Side-chain replacements in an antibody Fv against a bacterial response regulator

The target, from a two-component system response regulator of Gammaproteobacteria: MIGHAKRLMLIDDDEVLCDTLCNAFTRRGFEVKTACDQVSAEKVIESFCPELAVVDLRLGQSSGLHIIKLLKQKDENTKIVMLTGFANIATAVEAVKLGAMQYITKPANVDEILSAFDKIAPDVDTVPPEQPLSVKRLEWEHMHQVLQLCDGNISQAARLLNMHRRTLQRKLAKKPVRS

The starting antibody Fv: VH: QVQLVQSGAEVKKPGASVKVSCKASGYTLADSFTSWVRQAPGQGLEWMGVILTDILTMYAQKLQGRVTMTTDTSTSTAYMELRSLRSDDTAVYYCARLNNLAMDVWGQGTTVTVSS VL: DIQMTQSPSSLSASVGDRVTITCRASEDVSNKFSWYQQKPGKAPKLLIYAASTLHTGVPSRFSGSGSGTDFTLTISSLQPEDFATYYCQQASQTVTFGQGTKLEIK

Folding the sequences together gives this model.
Amino acid sequence: MIGHAKRLMLIDDDEVLCDTLCNAFTRRGFEVKTACDQVSAEKVIESFCPELAVVDLRLGQSSGLHIIKLLKQKDENTKIVMLTGFANIATAVEAVKLGAMQYITKPANVDEILSAFDKIAPDVDTVPPEQPLSVKRLEWEHMHQVLQLCDGNISQAARLLNMHRRTLQRKLAKKPVRS
Amino acid sequence: QVQLVQSGAEVKKPGASVKVSCKASGYTLADSFTSWVRQAPGQGLEWMGVILTDILTMYAQKLQGRVTMTTDTSTSTAYMELRSLRSDDTAVYYCARLNNLAMDVWGQGTTVTVSS
Amino acid sequence: DIQMTQSPSSLSASVGDRVTITCRASEDVSNKFSWYQQKPGKAPKLLIYAASTLHTGVPSRFSGSGSGTDFTLTISSLQPEDFATYYCQQASQTVTFGQGTKLEIK
Repeated sequence: MIGHAKRLMLIDDDEVLCDTLCNAFTRRGFEVKTACDQVSAEKVIESFCPELAVVDLRLGQSSGLHIIKLLKQKDENTKIVMLTGFANIATAVEAVKLGAMQYITKPANVDEILSAFDKIAPDVDTVPPEQPLSVKRLEWEHMHQVLQLCDGNISQAARLLNMHRRTLQRKLAKKPVRS
Repeated sequence: QVQLVQSGAEVKKPGASVKVSCKASGYTLADSFTSWVRQAPGQGLEWMGVILTDILTMYAQKLQGRVTMTTDTSTSTAYMELRSLRSDDTAVYYCARLNNLAMDVWGQGTTVTVSS
Repeated sequence: DIQMTQSPSSLSASVGDRVTITCRASEDVSNKFSWYQQKPGKAPKLLIYAASTLHTGVPSRFSGSGSGTDFTLTISSLQPEDFATYYCQQASQTVTFGQGTKLEIK
């Protein structure tokens, strides 16, 4: 831990996802607060002064954009990542213009979210992404990440993944080649 | 002055991949959204996705898992890769600059033919 | 996805005619709506964005109207160069296009 824990805020109306991500980020050393609606988010922003925020636009298009605006008004240095399962180009474009760092579609792993926050400077040597992971490898990595988010709780992870517990156990036992 | 120039026509077999390039000139690619649209022979326009550097990428749900869009700001070039090609992927592929939620500048199109 | 339905799918008209093409969205798209023209063998060309704003360089005989779910493209006096296929487009959620309206010379 470098100095004190960084303050991270999660804004999402999916309580199970919020609890899962909160536990995972807390284990990574963050101080975490959550909010499930605009009213509670406004109060948390004022008292918590988050340094990092994960914002779901699923609260309604206007409420998610309003939260991004409030975060930037409170502290222009707050790093903001959008996390949503709902494709909406007009809202995503506006959120980027308001200062969100990245748009990530659900499901997303904790490492993907943390990677979005770690941008430091323009990377002029950035190359195109390597060949995408195989479909089997992506599935395995996603299942493993959800299990880590659930602190090893197979039953909870299976519920989040919309599969039977036995199915998840079988798929986790077979680690696919990367591509 | 402002233009998008795409790579040349491609002929592919089913199961292969294709990567189409789109070179921007007259504006800064890193500051603009780039959208991809395809058109099968005799058919209408089908949106494939949009990209703004490594900040935002959104794909049409139909193509999720088969398409990857990237940019290289050092060469002012956007790329679209479509994998696991099928015969119904035969189309002209366009890149376009997205501005005001509309495509105001279009590439010339790249014909991709998928046949056995 | 928001479905965009154009009417008619094709029509024939003479030079000088007033032409109206309509587009209906399955959901409210506000003004996040555009019209395109496409000639055979060419890329589409933006005519109108934000439902009614004429794109730079587009002749004033083109106009767009509507908001929400019902949109209209009007060509006030058809010219020989206007024979083309016309597409509507929404970008409220994802991007979807209408099926196109082919405008042919009579």

The starting design sits against a hydrophobic helical surface bearing Ile89, Ala90, Val93 and Val96, beside loop residues Ala87 and Asn88 and strand residue Tyr103. Binder residues carry H: (heavy chain) or L: (light chain) and are numbered sequentially along each chain; target residues have no prefix. All structures, and all judgments that binding rises, falls or holds, are computed rather than measured. Each mutant is made from and compared with the incumbent, the best design so far.

1. L:Ser92 only grazes Asn88, Ile89 and Ala90. Does L:Ser92Arg improve predicted binding, or is it a liability? Neither; it is about neutral, and the starting design stays. The arginine forms a backbone-to-backbone hydrogen bond with Ala90, which makes no direct use of its charged side chain.

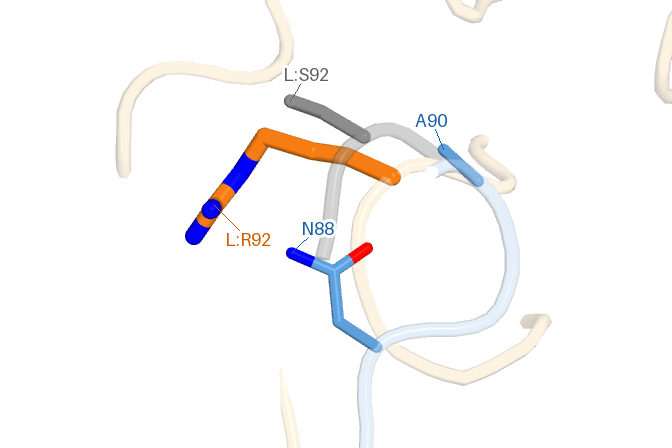
L:Ser92Arg near Asn88 and Ala90, with the old side chain gray, the new orange and target residues blue. Each close-up shows one of several predicted models, with close polar atoms joined by dashes; the discussion ignores those that don't recur across predictions.

2. H:Ile55 rests on Val96 and shares a backbone hydrogen bond with Tyr103, while H:Leu98 hardly reaches Ile89. Are H:Ile55Arg and H:Leu98Phe likely to hurt the interaction? No, they are predicted to help, and both are kept. The binder shifts: H:Arg55 trades the old contacts for Lys119, and H:Phe98 presses against Ile89. H:Phe33 gains Lys97, H:Leu52 gains Ala92 and H:Thr53 gains Val96. The larger ring may cover Ile89 better, though either replacement could be responsible.

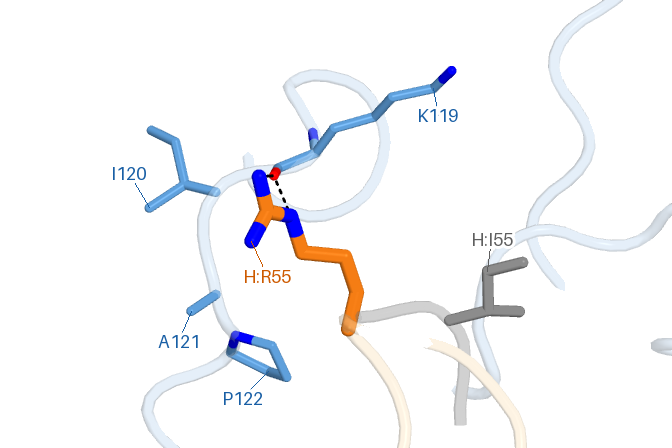
H:Ile55Arg near Lys119 and Ile120, with the old binder overlaid on the new pose.

3. H:Tyr59 lies against Asp125, and L:Lys32 against Ala90. Do H:Tyr59Val and L:Lys32Arg disrupt association? Yes, severely in the prediction, so the incumbent stands. No reliable pose emerges, leaving no contacts to show whether the lost ring or the bulkier charged group is responsible.

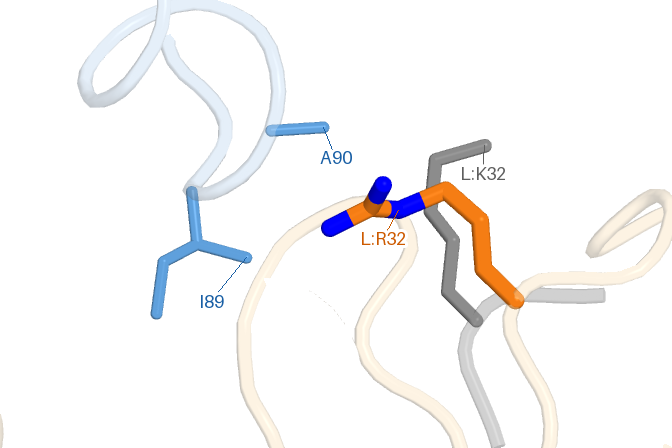
L:Lys32Arg beside Ile89 and Ala90.

4. H:Leu56 contacts Tyr103, while H:Met58 touches Asn88, Ile89, Ala92 and Pro128. True or false: H:Leu56Tyr with H:Met58Pro would favor binding? True, as modelled, and this mutant becomes the incumbent. In a shifted pose, H:Tyr56 spans Ala87, Ala92 and Tyr103, and H:Pro58 keeps only Ile89. Hydrogen bonds now join H:Thr53 to Gln102 and H:Arg55 to Ser115. H:Leu52 moves from Ala92 to Ile89, H:Phe33 leaves Lys97 and H:Thr53 leaves Val96. The compact proline may make room for the tyrosine ring.

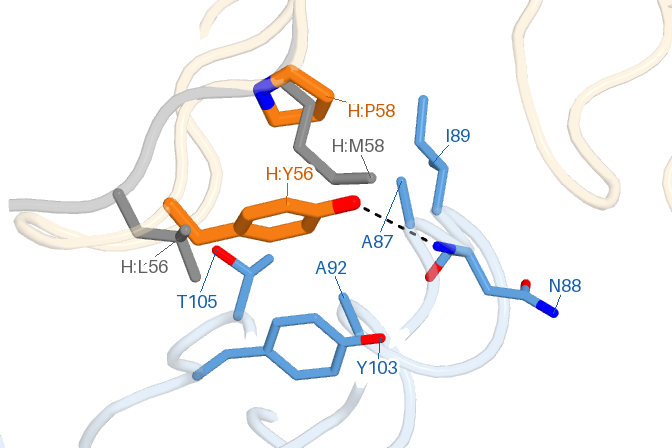
H:Leu56Tyr and H:Met58Pro near Ala87, Ile89, Ala92 and Tyr103, with the old binder overlaid on the new pose.

5. H:Pro58 sits on Ile89, and H:Asn100 just brushes Lys97. Suppose H:Pro58Ile and H:Asn100Phe are present: does the Fv become a poorer binder? Yes, a far poorer one by prediction, with no dependable pose, and both are dropped. Losing proline may loosen the loop, or phenylalanine may fit badly near the charged lysine.

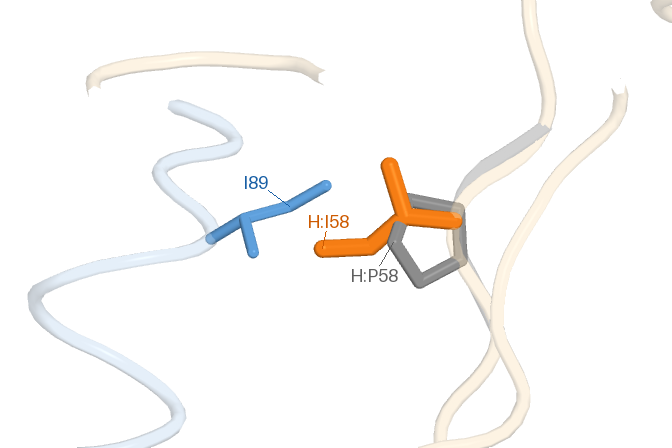
H:Pro58Ile beside Ile89, with the mutant overlaid on the incumbent's pose.

6. L:Gln93 shares a backbone hydrogen bond with Ile89, which L:Thr94 scarcely touches. Do L:Gln93Lys and L:Thr94Asp give the target a stronger partner? Yes, a stronger predicted partner, and both carry forward. Their own contacts are unchanged, but Ile89 gains a backbone hydrogen bond with L:Ser92 and packing from L:Val95, while losing packing from H:Val50. The benefit may be indirect, through a better-seated light-chain loop.

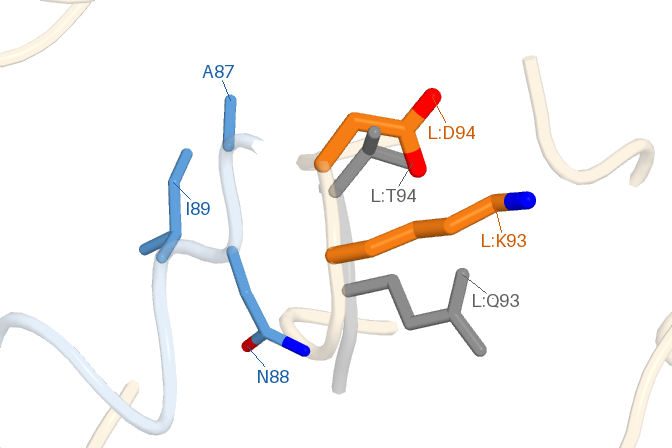
L:Gln93Lys and L:Thr94Asp near Ala87, Asn88 and Ile89.

7. H:Thr53 and H:Arg55 both touch and hydrogen-bond to Gln102; the arginine also bonds to Ser115 and lies against it and Ala116. Does H:Thr53Ala with H:Arg55Thr improve binding, or is it a liability? It is a large predicted liability and is discarded. The mutant cannot be placed with confidence. Plausibly the polar network fails, since alanine has no hydroxyl and threonine lacks arginine's reach.

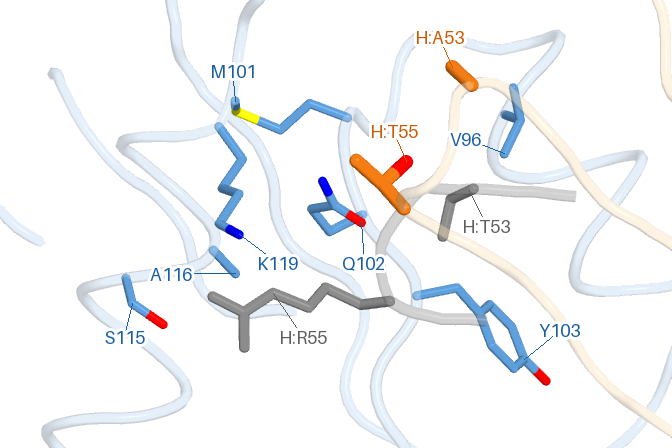
H:Thr53Ala and H:Arg55Thr near Gln102, Ser115 and Ala116, overlaid on the incumbent's pose.

8. H:Phe33 covers Val93 and Val96, while H:Val50 now only skims Ile89. Are H:Phe33Asp and H:Val50Thr likely to hurt the interaction? Yes, they are expected to hurt it badly, and the incumbent remains. No trustworthy pose is found. Both put polar groups beside a greasy surface, and burying aspartate's charge would probably be especially costly.

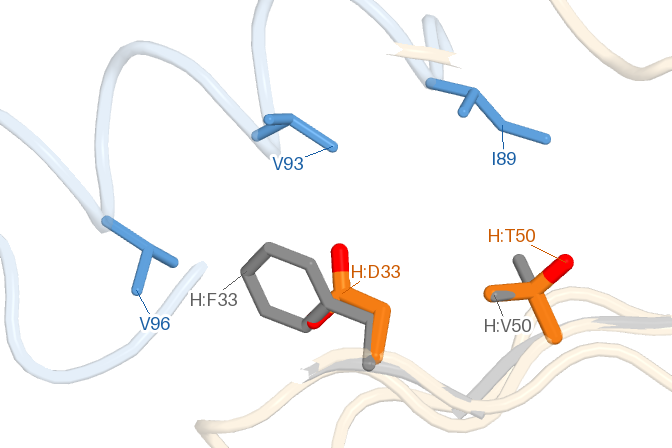
H:Phe33Asp and H:Val50Thr near Ile89, Val93 and Val96, overlaid on the incumbent's pose.

9. H:Arg55 engages Gln102, Ser115 and Ala116, and H:Tyr56 meets Ala87, Ala92 and Tyr103. Do the reversions H:Arg55Ile and H:Tyr56Leu disrupt association? Yes, computed association is much weaker, so neither is kept. The pose moves, bringing H:Thr53 onto Val96. H:Ile55 merely grazes Gln102 and Lys119, and H:Leu56 retains only Tyr103. Lost hydrogen bonds and reduced packing may both contribute.

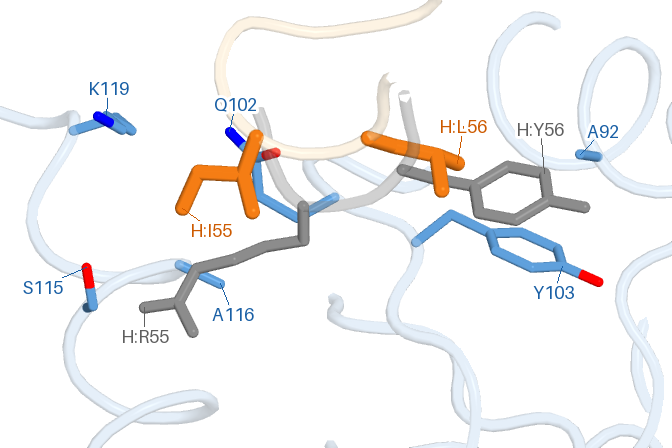
H:Arg55Ile and H:Tyr56Leu near Gln102, Tyr103 and Ser115, with the old binder overlaid on the new pose.

10. L:Ser92 makes backbone hydrogen bonds with Ile89 and Ala90. True or false: L:Ser92Asn would favor binding? False; predicted binding is about the same, and serine stays. Asparagine makes the same bonds. Together with the earlier arginine, this suggests that the position works mainly through its backbone.

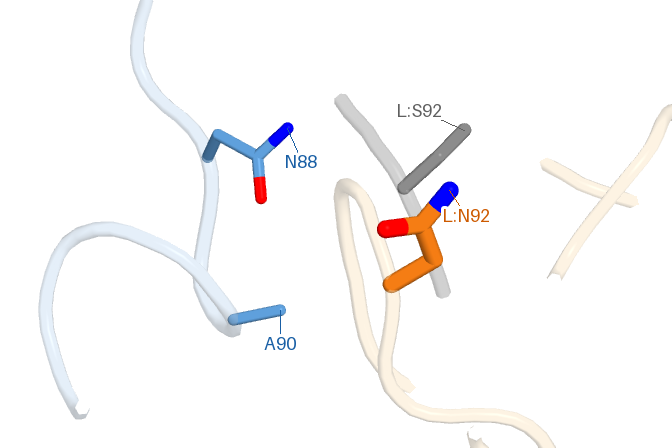
L:Ser92Asn beside Asn88 and Ala90.

11. H:Arg55 still bonds to Gln102 and Ser115, and H:Tyr56 still spans Ala87, Ala92 and Tyr103. Suppose H:Arg55Ala and H:Tyr56Trp are present: is the binder poorer? Yes, it is modelled as poorer and is set aside. In an altered pose, H:Ala55 touches Gln102 and Lys119 without those bonds, and H:Trp56 keeps Ala92 and Tyr103 but misses Ala87. H:Thr53 abandons Gln102 for Val96. A large ring apparently does not suffice when the polar contacts go.

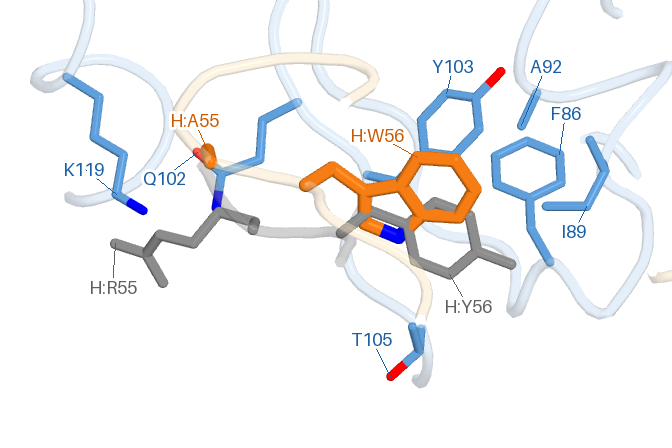
H:Arg55Ala and H:Tyr56Trp near Ala92, Gln102, Tyr103 and Lys119.

12. H:Tyr56 bridges Ala87, Ala92 and Tyr103, while L:Lys93 shares a backbone hydrogen bond with Ile89. Do H:Tyr56Leu and L:Lys93Gln give the target a stronger partner? No, a much weaker one is predicted, and the incumbent holds. L:Gln93 preserves the bond, but H:Leu56 reaches only Tyr103. As the binder shifts, H:Arg55 loses its backbone bond to Gln102 and its packing against Ser115, H:Thr53 packs against Val96 instead of Gln102, and H:Leu52 gains Ala92. Tyrosine may help position its neighbors, although its effect is not isolated.

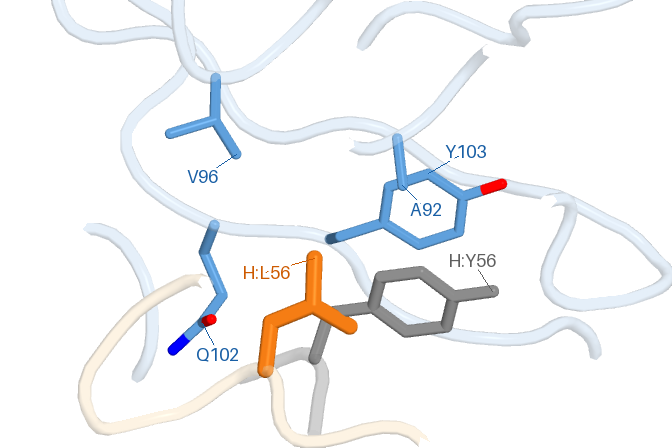
H:Tyr56Leu near Ala92, Gln102 and Tyr103, with the old binder overlaid on the new pose.

13. H:Asp54 makes only glancing contact with Gln102 and Lys119, whereas H:Tyr56 nestles against Ala87, Ala92 and Tyr103. Does H:Asp54Thr with H:Tyr56Gly improve binding, or is it a liability? It is a predicted liability and is not retained. H:Thr54 hydrogen-bonds to Gln102, but H:Gly56 hardly meets Gln102 or Tyr103. The pose adjusts, putting H:Leu52 and H:Pro58 on Tyr103 and H:Thr53 on Val96, which may partly compensate for the missing ring.

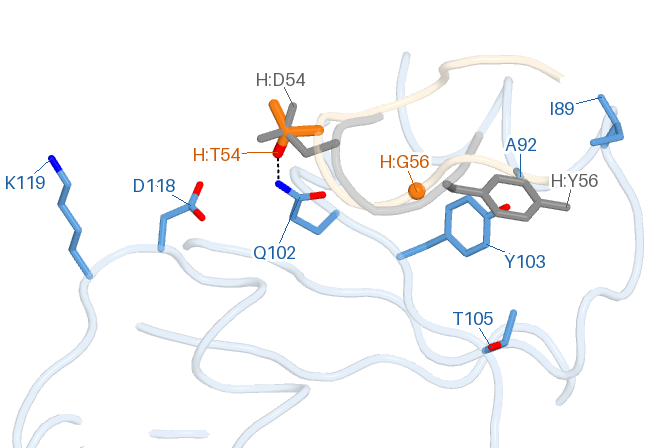
H:Asp54Thr and H:Tyr56Gly near Ala92, Gln102, Tyr103 and Lys119.

14. H:Leu52 now leans on Val93, and L:Ser92 bonds through its backbone to Ile89 and Ala90. Are H:Leu52Arg and L:Ser92Arg likely to hurt the interaction? Yes, predicted binding drops sharply, and both are rejected. There is no credible pose to inspect. Because L:Ser92Arg alone is about neutral in the starting design, suspicion falls on H:Arg52, a long, charged residue facing a hydrophobic helix.

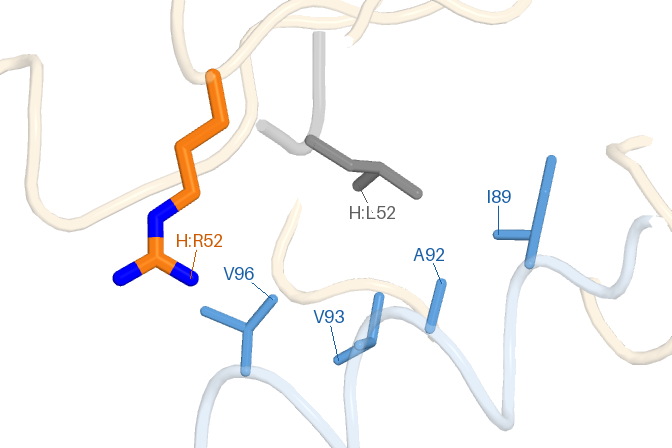
H:Leu52Arg near Ala92, Val93 and Val96, overlaid on the incumbent's pose.

15. H:Leu52 remains against Val93. Does H:Leu52Val disrupt association? No, it promotes association in the prediction and is adopted. H:Val52 contacts both Ala92 and Val93, while H:Phe33 regains Lys97 and H:Val50 regains Ile89. This lone replacement earns the credit, probably because a shorter hydrophobic side chain lets its neighbors settle closer to the helix.

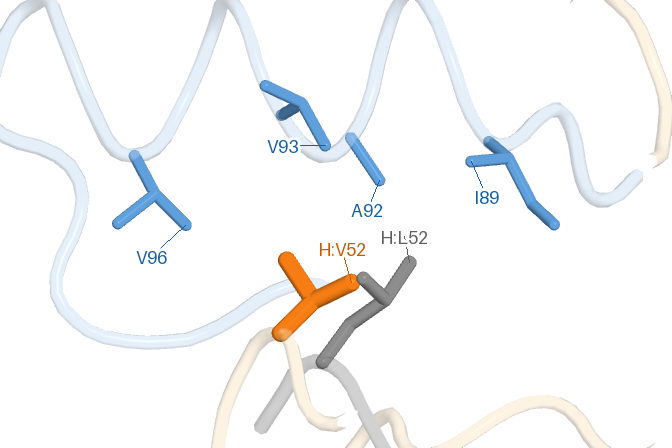
H:Leu52Val near Ile89, Ala92, Val93 and Val96.

The best design overall is mutant 15, carrying H:Leu52Val, H:Ile55Arg, H:Leu56Tyr, H:Met58Pro, H:Leu98Phe, L:Gln93Lys and L:Thr94Asp. It is predicted to bind far better than the start, with moderate confidence in the modelled interface.

Its sequence: VH: QVQLVQSGAEVKKPGASVKVSCKASGYTLADSFTSWVRQAPGQGLEWMGVIVTDRYTPYAQKLQGRVTMTTDTSTSTAYMELRSLRSDDTAVYYCARFNNLAMDVWGQGTTVTVSS VL: DIQMTQSPSSLSASVGDRVTITCRASEDVSNKFSWYQQKPGKAPKLLIYAASTLHTGVPSRFSGSGSGTDFTLTISSLQPEDFATYYCQQASKDVTFGQGTKLEIK

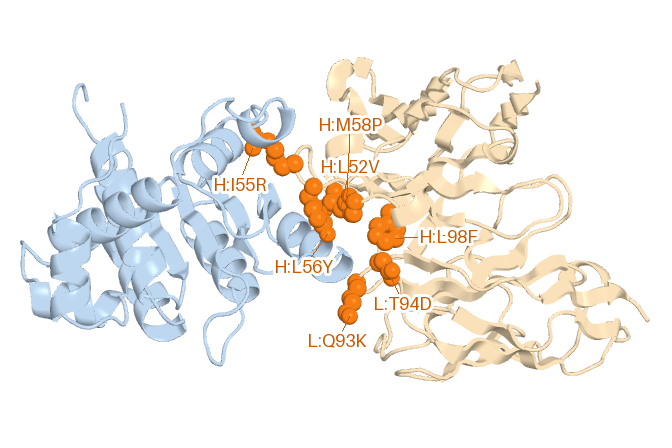
The final complex, with the target pale blue, the binder pale orange and side chains that differ from the start as orange spheres.

The predictions favor a close hydrophobic fit over the target's helix. Ile89 is surrounded by H:Trp47, H:Val50, H:Pro58, H:Phe98 and L:Val95, while H:Phe33, H:Val52 and H:Leu101 together cover Ala90, Ala92, Val93 and Val96. At H:52, compact valine is preferred to leucine. L:Ser92 and L:Lys93 add backbone hydrogen bonds, and L:92 tolerates arginine or asparagine without gain.

Beside that patch, the predictions favor H:Tyr56, which spans Ala87, Ala92 and Tyr103 and, in the final design, hydrogen-bonds to the backbone of Asn88. They also favor polar partners for Gln102 at H:53 to H:55, with the long H:Arg55 reaching Ser115. These preferences come from paired replacements, so individual contributions remain uncertain. The changes to avoid, by the same predictions, are putting charge at H:33 or H:52, shortening H:Arg55, and giving up H:Tyr56 or H:Pro58.